# A nanobody against a bacterial glutathione peroxidase

A proline sits at the start of a helix in this bacterial glutathione peroxidase, just after a histidine and about a turn before a glutamine and a tyrosine. This patch and the loops around it formed the site for a designed nanobody. All structures and binding outcomes described here came from computation, and none was measured.

Target sequence: MKWTLAVACLCAVCGVAGAAEEKAKPANALAFTMKDIDGKDVDLNTYKGKVIMMVNVASKCGNTKQYTPLEAIYKKYKEEGLVILAFPANNFGGQEPGSDKDIKEFCSGGKYNVTFPLFSKISVKGEDKHPLYQYLTTVETQPVKKGEVSWNFEKFLIGRDGTVKARFSPRTQPDAKDVVEAIESELKAGK

Starting nanobody: QVQLQESGGGLEQPGGSLRLSCATSGVTISKYTTGWYRQAPGKQRELVATFFTGGMINYADFVEGRFTISRDNAKNTVYLQMNGLRPEDTAVYYCHAIRSGYSGRRGENYWGQGTQVTVSS

Predicted starting complex, target first:
Amino acid sequence: MKWTLAVACLCAVCGVAGAAEEKAKPANALAFTMKDIDGKDVDLNTYKGKVIMMVNVASKCGNTKQYTPLEAIYKKYKEEGLVILAFPANNFGGQEPGSDKDIKEFCSGGKYNVTFPLFSKISVKGEDKHPLYQYLTTVETQPVKKGEVSWNFEKFLIGRDGTVKARFSPRTQPDAKDVVEAIESELKAGK
Amino acid sequence: QVQLQESGGGLEQPGGSLRLSCATSGVTISKYTTGWYRQAPGKQRELVATFFTGGMINYADFVEGRFTISRDNAKNTVYLQMNGLRPEDTAVYYCHAIRSGYSGRRGENYWGQGTQVTVSS
Repeated sequence: MKWTLAVACLCAVCGVAGAAEEKAKPANALAFTMKDIDGKDVDLNTYKGKVIMMVNVASKCGNTKQYTPLEAIYKKYKEEGLVILAFPANNFGGQEPGSDKDIKEFCSGGKYNVTFPLFSKISVKGEDKHPLYQYLTTVETQPVKKGEVSWNFEKFLIGRDGTVKARFSPRTQPDAKDVVEAIESELKAGK
Repeated sequence: QVQLQESGGGLEQPGGSLRLSCATSGVTISKYTTGWYRQAPGKQRELVATFFTGGMINYADFVEGRFTISRDNAKNTVYLQMNGLRPEDTAVYYCHAIRSGYSGRRGENYWGQGTQVTVSS
């Protein structure tokens, strides 16, 4: 006895056109799949429950020395649930011109010995900015208000639920008192 | 050949409604972040609403709950329902679809030709 599956295609139509406009959920900072520096897909939702700092980075910037305090705060707070996600970008002064391989070698095999996750180079400003940064830059934050990323090493602090909590300027050191206090406050927020 | 075609613009009174449509071809719209932008004369193009690939949405603050973005994957179409129209909503409205590039790979960044929305003052 052979089973023939008759697929009744009942696409019709309908005044249930309102059902085609399903309620969408508001976006958050973890609602994205990104490519890491090796080209592998990373669902950022796997970081839910951690306090996340997202930073656009560059290898040839006066602020590039901020990799050192970034690594230091990562090591200090990693066990309490901090992760730093670094997104290379060439939007500012052409200061990240290299390939993802070049960037990885610079960050991991040289002066800085970066151990936090590195991602594939993206655009973070303008009409071709990655959807992650399109979202991040629409959220009202302090001390840096919503709007375009202004330079290399701008920091977004993301709470354990994916909510954007704070934003710090390129010149603000990652280990500055107000940055560390914001990190510690989010780490203590259980829920 | 990728094509984004807006329709549904026009002249409306303050407080009125319009429904914009963006019919797309040459892409599978569910694989793109899509959205609506607007540009008034002499102004820069600005974001109105975004429908992300994961099915989540974002709105510019000036929308203030008056507009609703939606997507029909079967029709390969993105919509903007515009209610409570104001004179400051007068602009050309553009459909946008993007799939971002990563190092060593071009992104895909497509725009429609725009549809005029005019709200009388």

Residues are numbered sequentially along each chain, without an antibody numbering scheme. The binder's CDR2 lay against the target's K25–F32 loop and the helix beginning at P131, while CDR3 reached the target's S120–H130 stretch. Each mutant was made from the running best, initially the starting nanobody, and every replacement refers to the binder.

## 1. N58L/S103G/G107A

Binder N58 touched target Y135 and hydrogen-bonded to T138. Binder S103 hydrogen-bonded to target D100 and, through its backbone, to S120 and K121, while G107 had no steady partner. The thing to know about these replacements is that together they left predicted binding about the same, so they were not kept.

L58 touched only target T138, and A107 grazed D128. G103 lost the bond to target D100 but kept its backbone bonds, which need no side chain. Binder I57 also lost a backbone bond to target K25, so gains and losses may have cancelled.

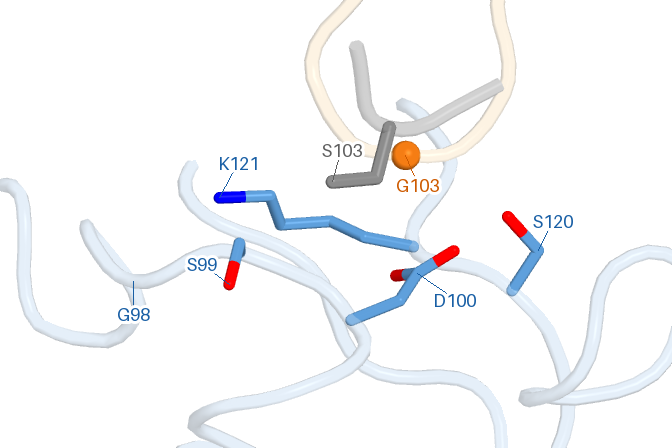
S103G beside target D100, S120 and K121, with the old side chain gray, the new one orange and target residues blue. Here and below, any dashes link polar atoms that lie close in one sampled model; the discussion ignores those that don't recur across predictions.

## 2. T33A/I57L/S103A

Binder T33, in CDR1, rested on target P131. Binder I57 touched target A24 and paired its backbone with K25 and A27, while S103 bonded to D100, S120 and K121. Carrying these replacements, the binder was predicted to bind far worse than the running best.

No reliable pose emerged. Losing the β-branched side chains at 33 and 57 may have loosened the fit, but no replacement was isolated.

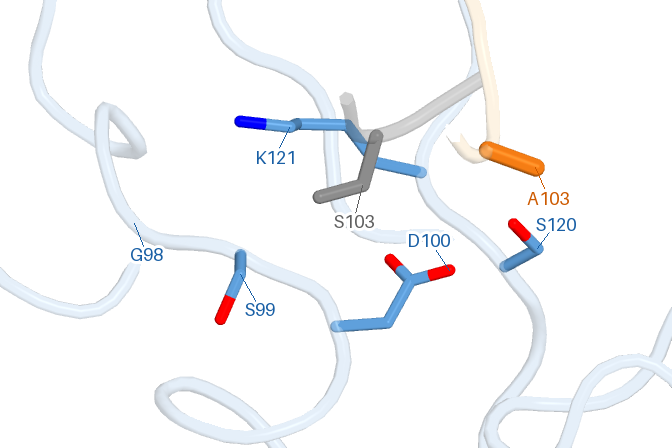
S103A with target D100, S120 and K121.

## 3. T33G/F51N/G101K

Binder T33 covered target P131, F51 had no steady partner, and G101 brushed target K121 and I122. The mutant looked like a far worse binder than the running best in the model.

It could not be placed with confidence. Glycine offers little surface to a proline ring, and the new lysine may have been repelled by target K121.

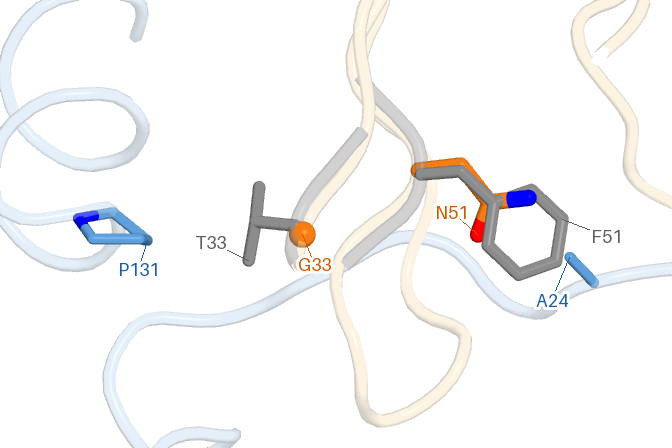
T33G and F51N laid onto the earlier pose, with target A24 and P131.

## 4. F52D/M56Y/N109R

Binder F52 nestled among target A27, F32, P131 and Y135, and M56 lay along K25, P26, A27 and A31. Binder N109 skimmed target E127 and D128. These replacements were predicted to make the nanobody bind far worse.

The pose became uncertain. Aspartate is a plausible culprit, since burying a carboxylate in a nonpolar pocket is costly, though it was not tested alone.

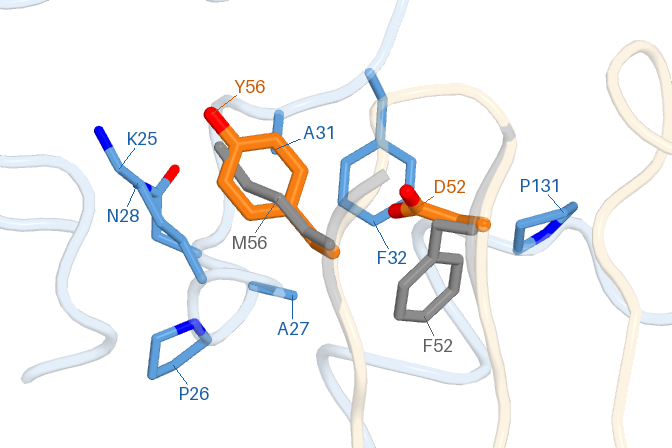
M56Y and F52D laid onto the earlier pose, with target P26, A27, F32 and P131.

## 5. T50Q/Y102W/S103E

Binder T50 hydrogen-bonded to target Q134. Binder Y102 lay against target K35, S120, I122 and H130, hydrogen-bonding to the histidine, and S103 bonded to D100, S120 and K121. Predicted affinity showed a steep decline from the running best.

No dependable pose was found. Each replacement added bulk, and glutamate would have brought negative charge toward target D100.

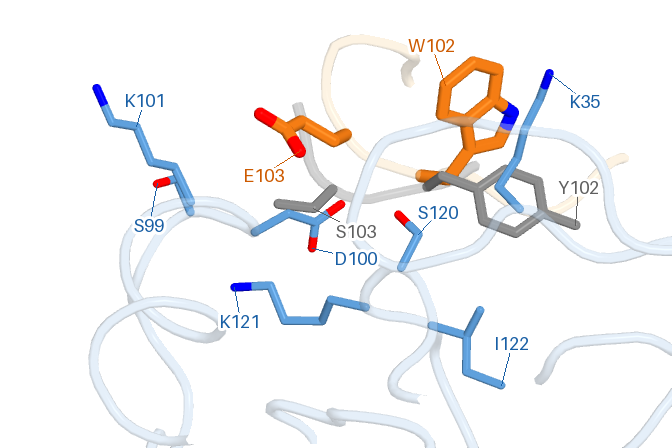
Y102W and S103E with target K35, D100, S120 and I122.

## 6. S100L

Binder S100, in CDR3, leaned on target H130. The binder bearing S100L was predicted to engage the target far less tightly than the running best did.

This single replacement was enough to leave the pose unresolved. Leucine may have been too large for the space beside the histidine.

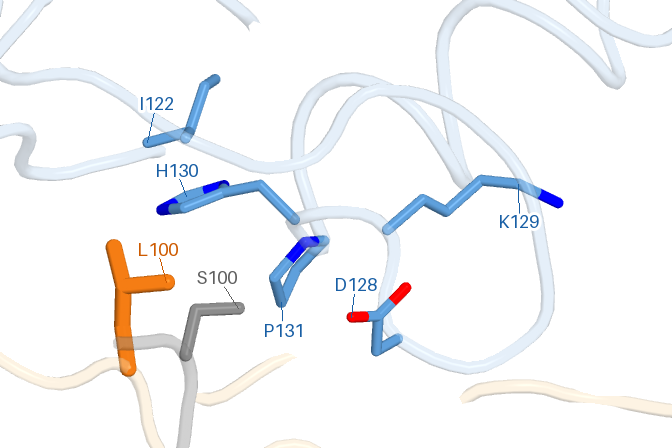
S100L laid onto the earlier pose, with target K129, H130 and P131.

## 7. M56Q/N58L/S103G

Binder M56 lay along the target's K25–A31 loop, N58 met Y135 and T138, and S103 bonded to D100, S120 and K121. Together, the replacements strengthened the predicted interaction, and this mutant became the running best.

Q56 touched target P26, A27 and A31, L58 contacted both Y135 and T138, and G103 kept its backbone bonds. Mutant 1 shared L58 and G103, so the difference lay in gaining Q56, retaining G107, or both. Glutamine, with methionine's reach and a polar tip, may suit a partly exposed loop.

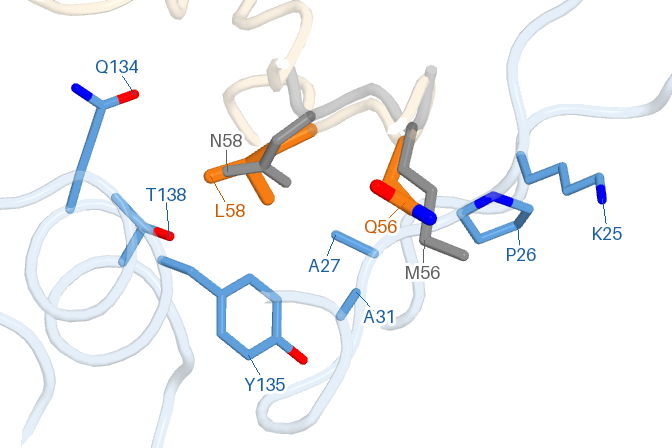
M56Q and N58L with target P26, A27, A31, Y135 and T138.

## 8. F51L/Y59D/S100K

In the new running best, binder F51 touched target E22, Y59 had no steady partner, and S100 met target H130. With these replacements, the binder was expected to bind far worse.

K100 hydrogen-bonded to the backbone of target D128 and K129 and touched H130 and P131. However, L51 lost target E22, and binder F52 lost target Y135. The lysine's new contacts apparently did not offset a disturbed CDR2.

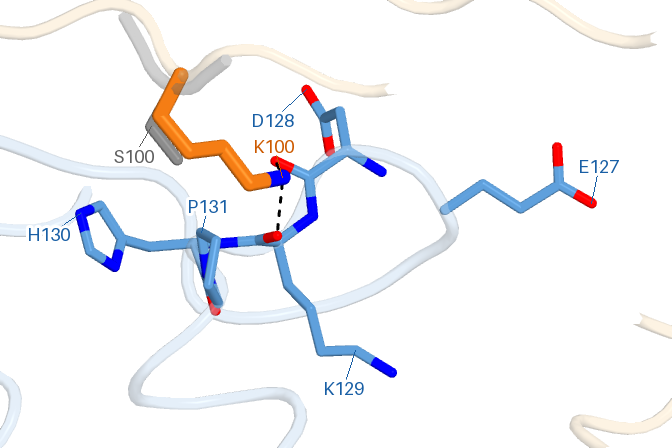
S100K with target D128, K129, H130 and P131.

## 9. F51L/Q56N/N109S

Binder F51 touched target E22, Q56 spanned P26, A27 and A31, and N109 lightly met E127 and D128. In the prediction, this mutant looked like a much poorer binder than the running best.

Binder S109 and W111 gained hydrogen bonds to target E127, but L51 lost E22 and the shorter N56 reached only A27. As in mutant 8, which shared F51L, new polar contacts seemed a poor trade for CDR2 packing.

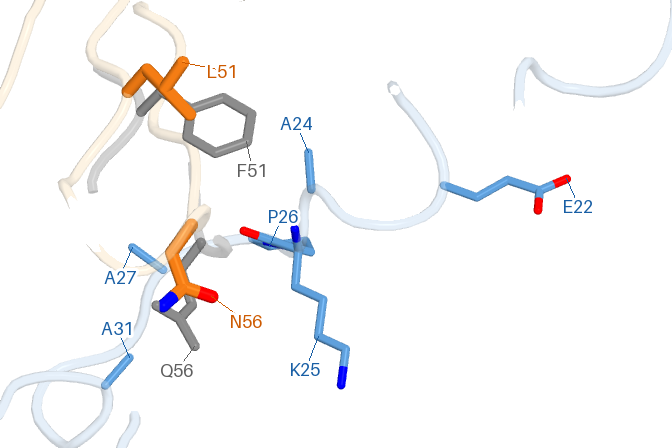
Q56N and F51L with target E22, P26, A27 and A31.

## 10. G103Y

Binder G103 held target S120 and K121 through backbone hydrogen bonds. The replacement made the modelled binding far worse.

Y103 turned instead to target I37, D38 and G39, bonding to the backbone of I37. Binder Q56 gained a bond to target A31, but binder Y102 lost S120, I122 and its hydrogen bond to H130. The large ring probably could not fit in place and displaced CDR3.

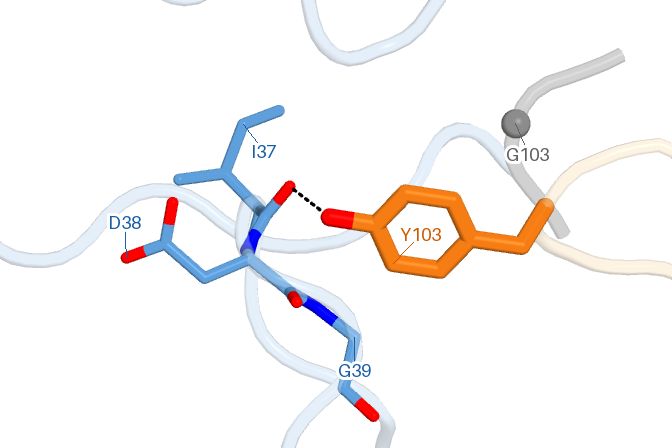
G103Y with target I37, D38 and G39, the old binder laid onto the new pose.

## 11. F52H/G101V/N109S

Binder F52 filled the pocket of target A27, F32, P131 and Y135. Binder G101 grazed target K121 and I122, and N109 grazed E127 and D128. Computed affinity fell far below that of the running best.

H52 kept only target F32 and P131, while V101 and S109 found no steady partners. Binder R45 lost its salt bridge to target E127, and I57 its backbone bond to K25. A smaller, more polar ring may have filled the pocket poorly, though the blame cannot be apportioned.

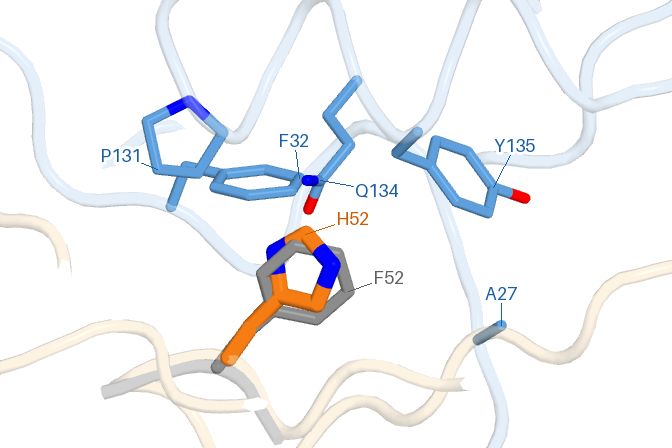
F52H with target A27, F32, P131 and Y135.

## 12. S100P

Binder S100 still rested on target H130. The binder bearing S100P was predicted to engage the target more tightly, and it became the running best.

P100 contacted both target H130 and P131. Lysine had reached both too, so contact alone seems an insufficient explanation. Proline probably supplied compact nonpolar surface without the reach of leucine or lysine, and it may also have stiffened CDR3.

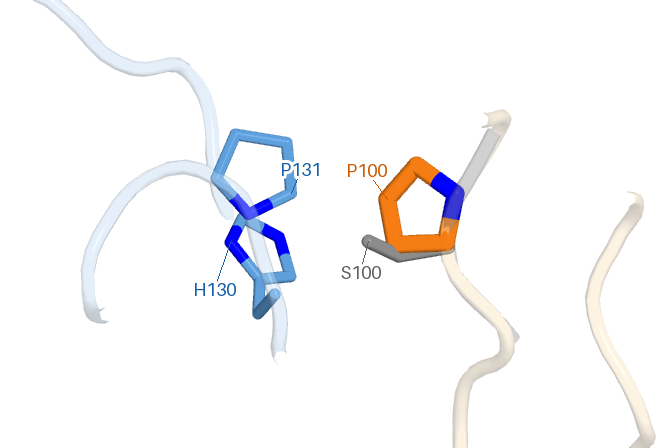
S100P with target H130 and P131.

## 13. F52L/P100Q/Y102L

Binder F52 occupied the pocket beside target F32, P100 covered H130 and P131, and Y102 lay among K35, S120, I122 and H130. The three replacements greatly weakened the predicted interaction.

No trustworthy pose remained. All three rings had given way to flexible side chains, and leucine could not reproduce the tyrosine's hydrogen bond, so several losses may have combined.

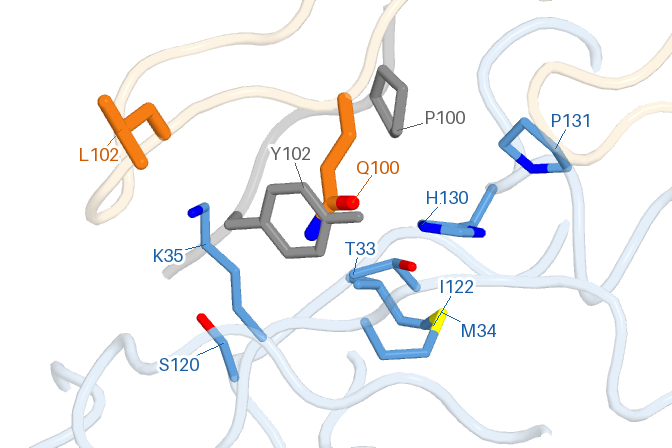
Y102L and P100Q laid onto the earlier pose, with target K35, I122, H130 and P131.

## 14. Q56M/P100S/G103S

Binder Q56 lay along the target's K25–A31 loop, P100 met H130 and P131, and G103 bonded to S120 and K121. Carrying these reversions, which left only N58L, the binder was predicted to bind far worse than the running best.

S103 regained target D100, but S100 lost P131. M56 shifted toward target N28, F32 and Y135, while binder F52 lost target A27 and I57 lost its backbone bonds to K25 and A27. Methionine may have intruded on the phenylalanine's pocket. L58 alone did not sustain the predicted gain.

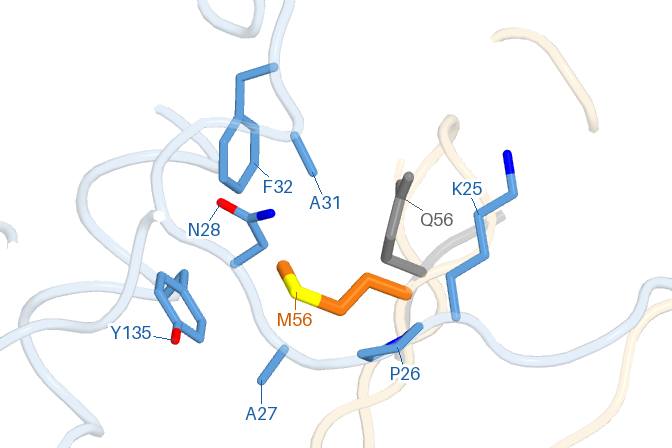
Q56M with target P26, A27, N28, F32 and Y135.

## 15. G55S/I98V/G101N

Binder G55 skirted target E22–K25, I98 pressed against D128, and G101 brushed K121 and I122. The mutant looked like a worse binder than the running best in the model.

S55 gained hydrogen bonds to target E22 and the K25 backbone, while N101 remained a marginal contact. The shorter V98 lost target D128, and binder Q56 lost target P26. Lost packing may again have outweighed new hydrogen bonds.

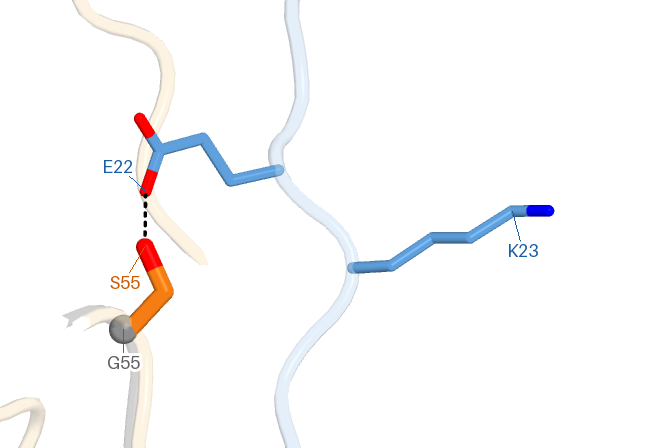
G55S with target E22 and K23.

## 16. Y102R

Binder Y102 lay against target K35, S120, I122 and H130, hydrogen-bonding to the last. Arginine here made the nanobody bind far worse in the prediction.

R102 touched only target K35, bringing like charges together. Binder G103 lost its backbone bond to target K121, and binder F52 and I57 lost their hold on target A27. Repulsion and loss of the ring probably unseated CDR3, with effects reaching CDR2.

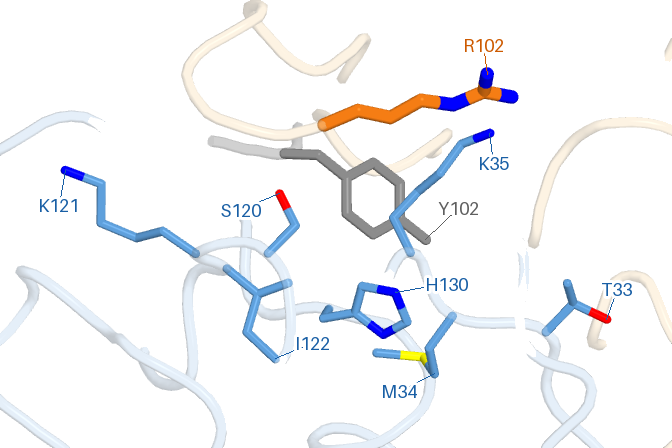
Y102R with target K35, S120, I122 and H130.

## What the target favors in a binder

The overall best was mutant 12, carrying M56Q/N58L/S100P/S103G. It had a confidently modelled interface and was predicted to bind far better than the start.

Final sequence: QVQLQESGGGLEQPGGSLRLSCATSGVTISKYTTGWYRQAPGKQRELVATFFTGGQILYADFVEGRFTISRDNAKNTVYLQMNGLRPEDTAVYYCHAIRPGYGGRRGENYWGQGTQVTVSS

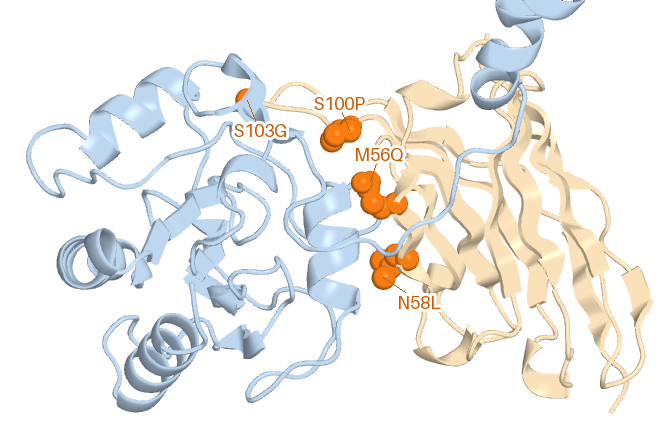
The whole final complex, with the target pale blue, the binder pale orange and side chains that differ from the start as orange spheres.

In CDR3, the predictions favored a compact proline at 100 against target H130 and P131, and tyrosine at 102 between K35, I122 and H130. Position 103 did best small, with its backbone free to bond to target S120 and K121. Its hydrogen bond to target D100 appeared dispensable.

In CDR2, they favored phenylalanine at 52 in the nonpolar pocket, glutamine at 56 along the target's K25–A31 loop, and leucine at 58 against Y135 and T138, with the I57 backbone paired to K25 and A27. Binder T33 on target P131, T50 on Q134 and I98 on D128 completed the core, and framework salt bridges flanked it. These preferences are less certain because the positions changed only in combination.

The clearest things to avoid were leucine at 100, positive charge at 102 and a bulky ring at 103. More tentatively, the predictions disfavored polar side chains at 52, replacing F51, and adding hydrogen bonds at the expense of close packing.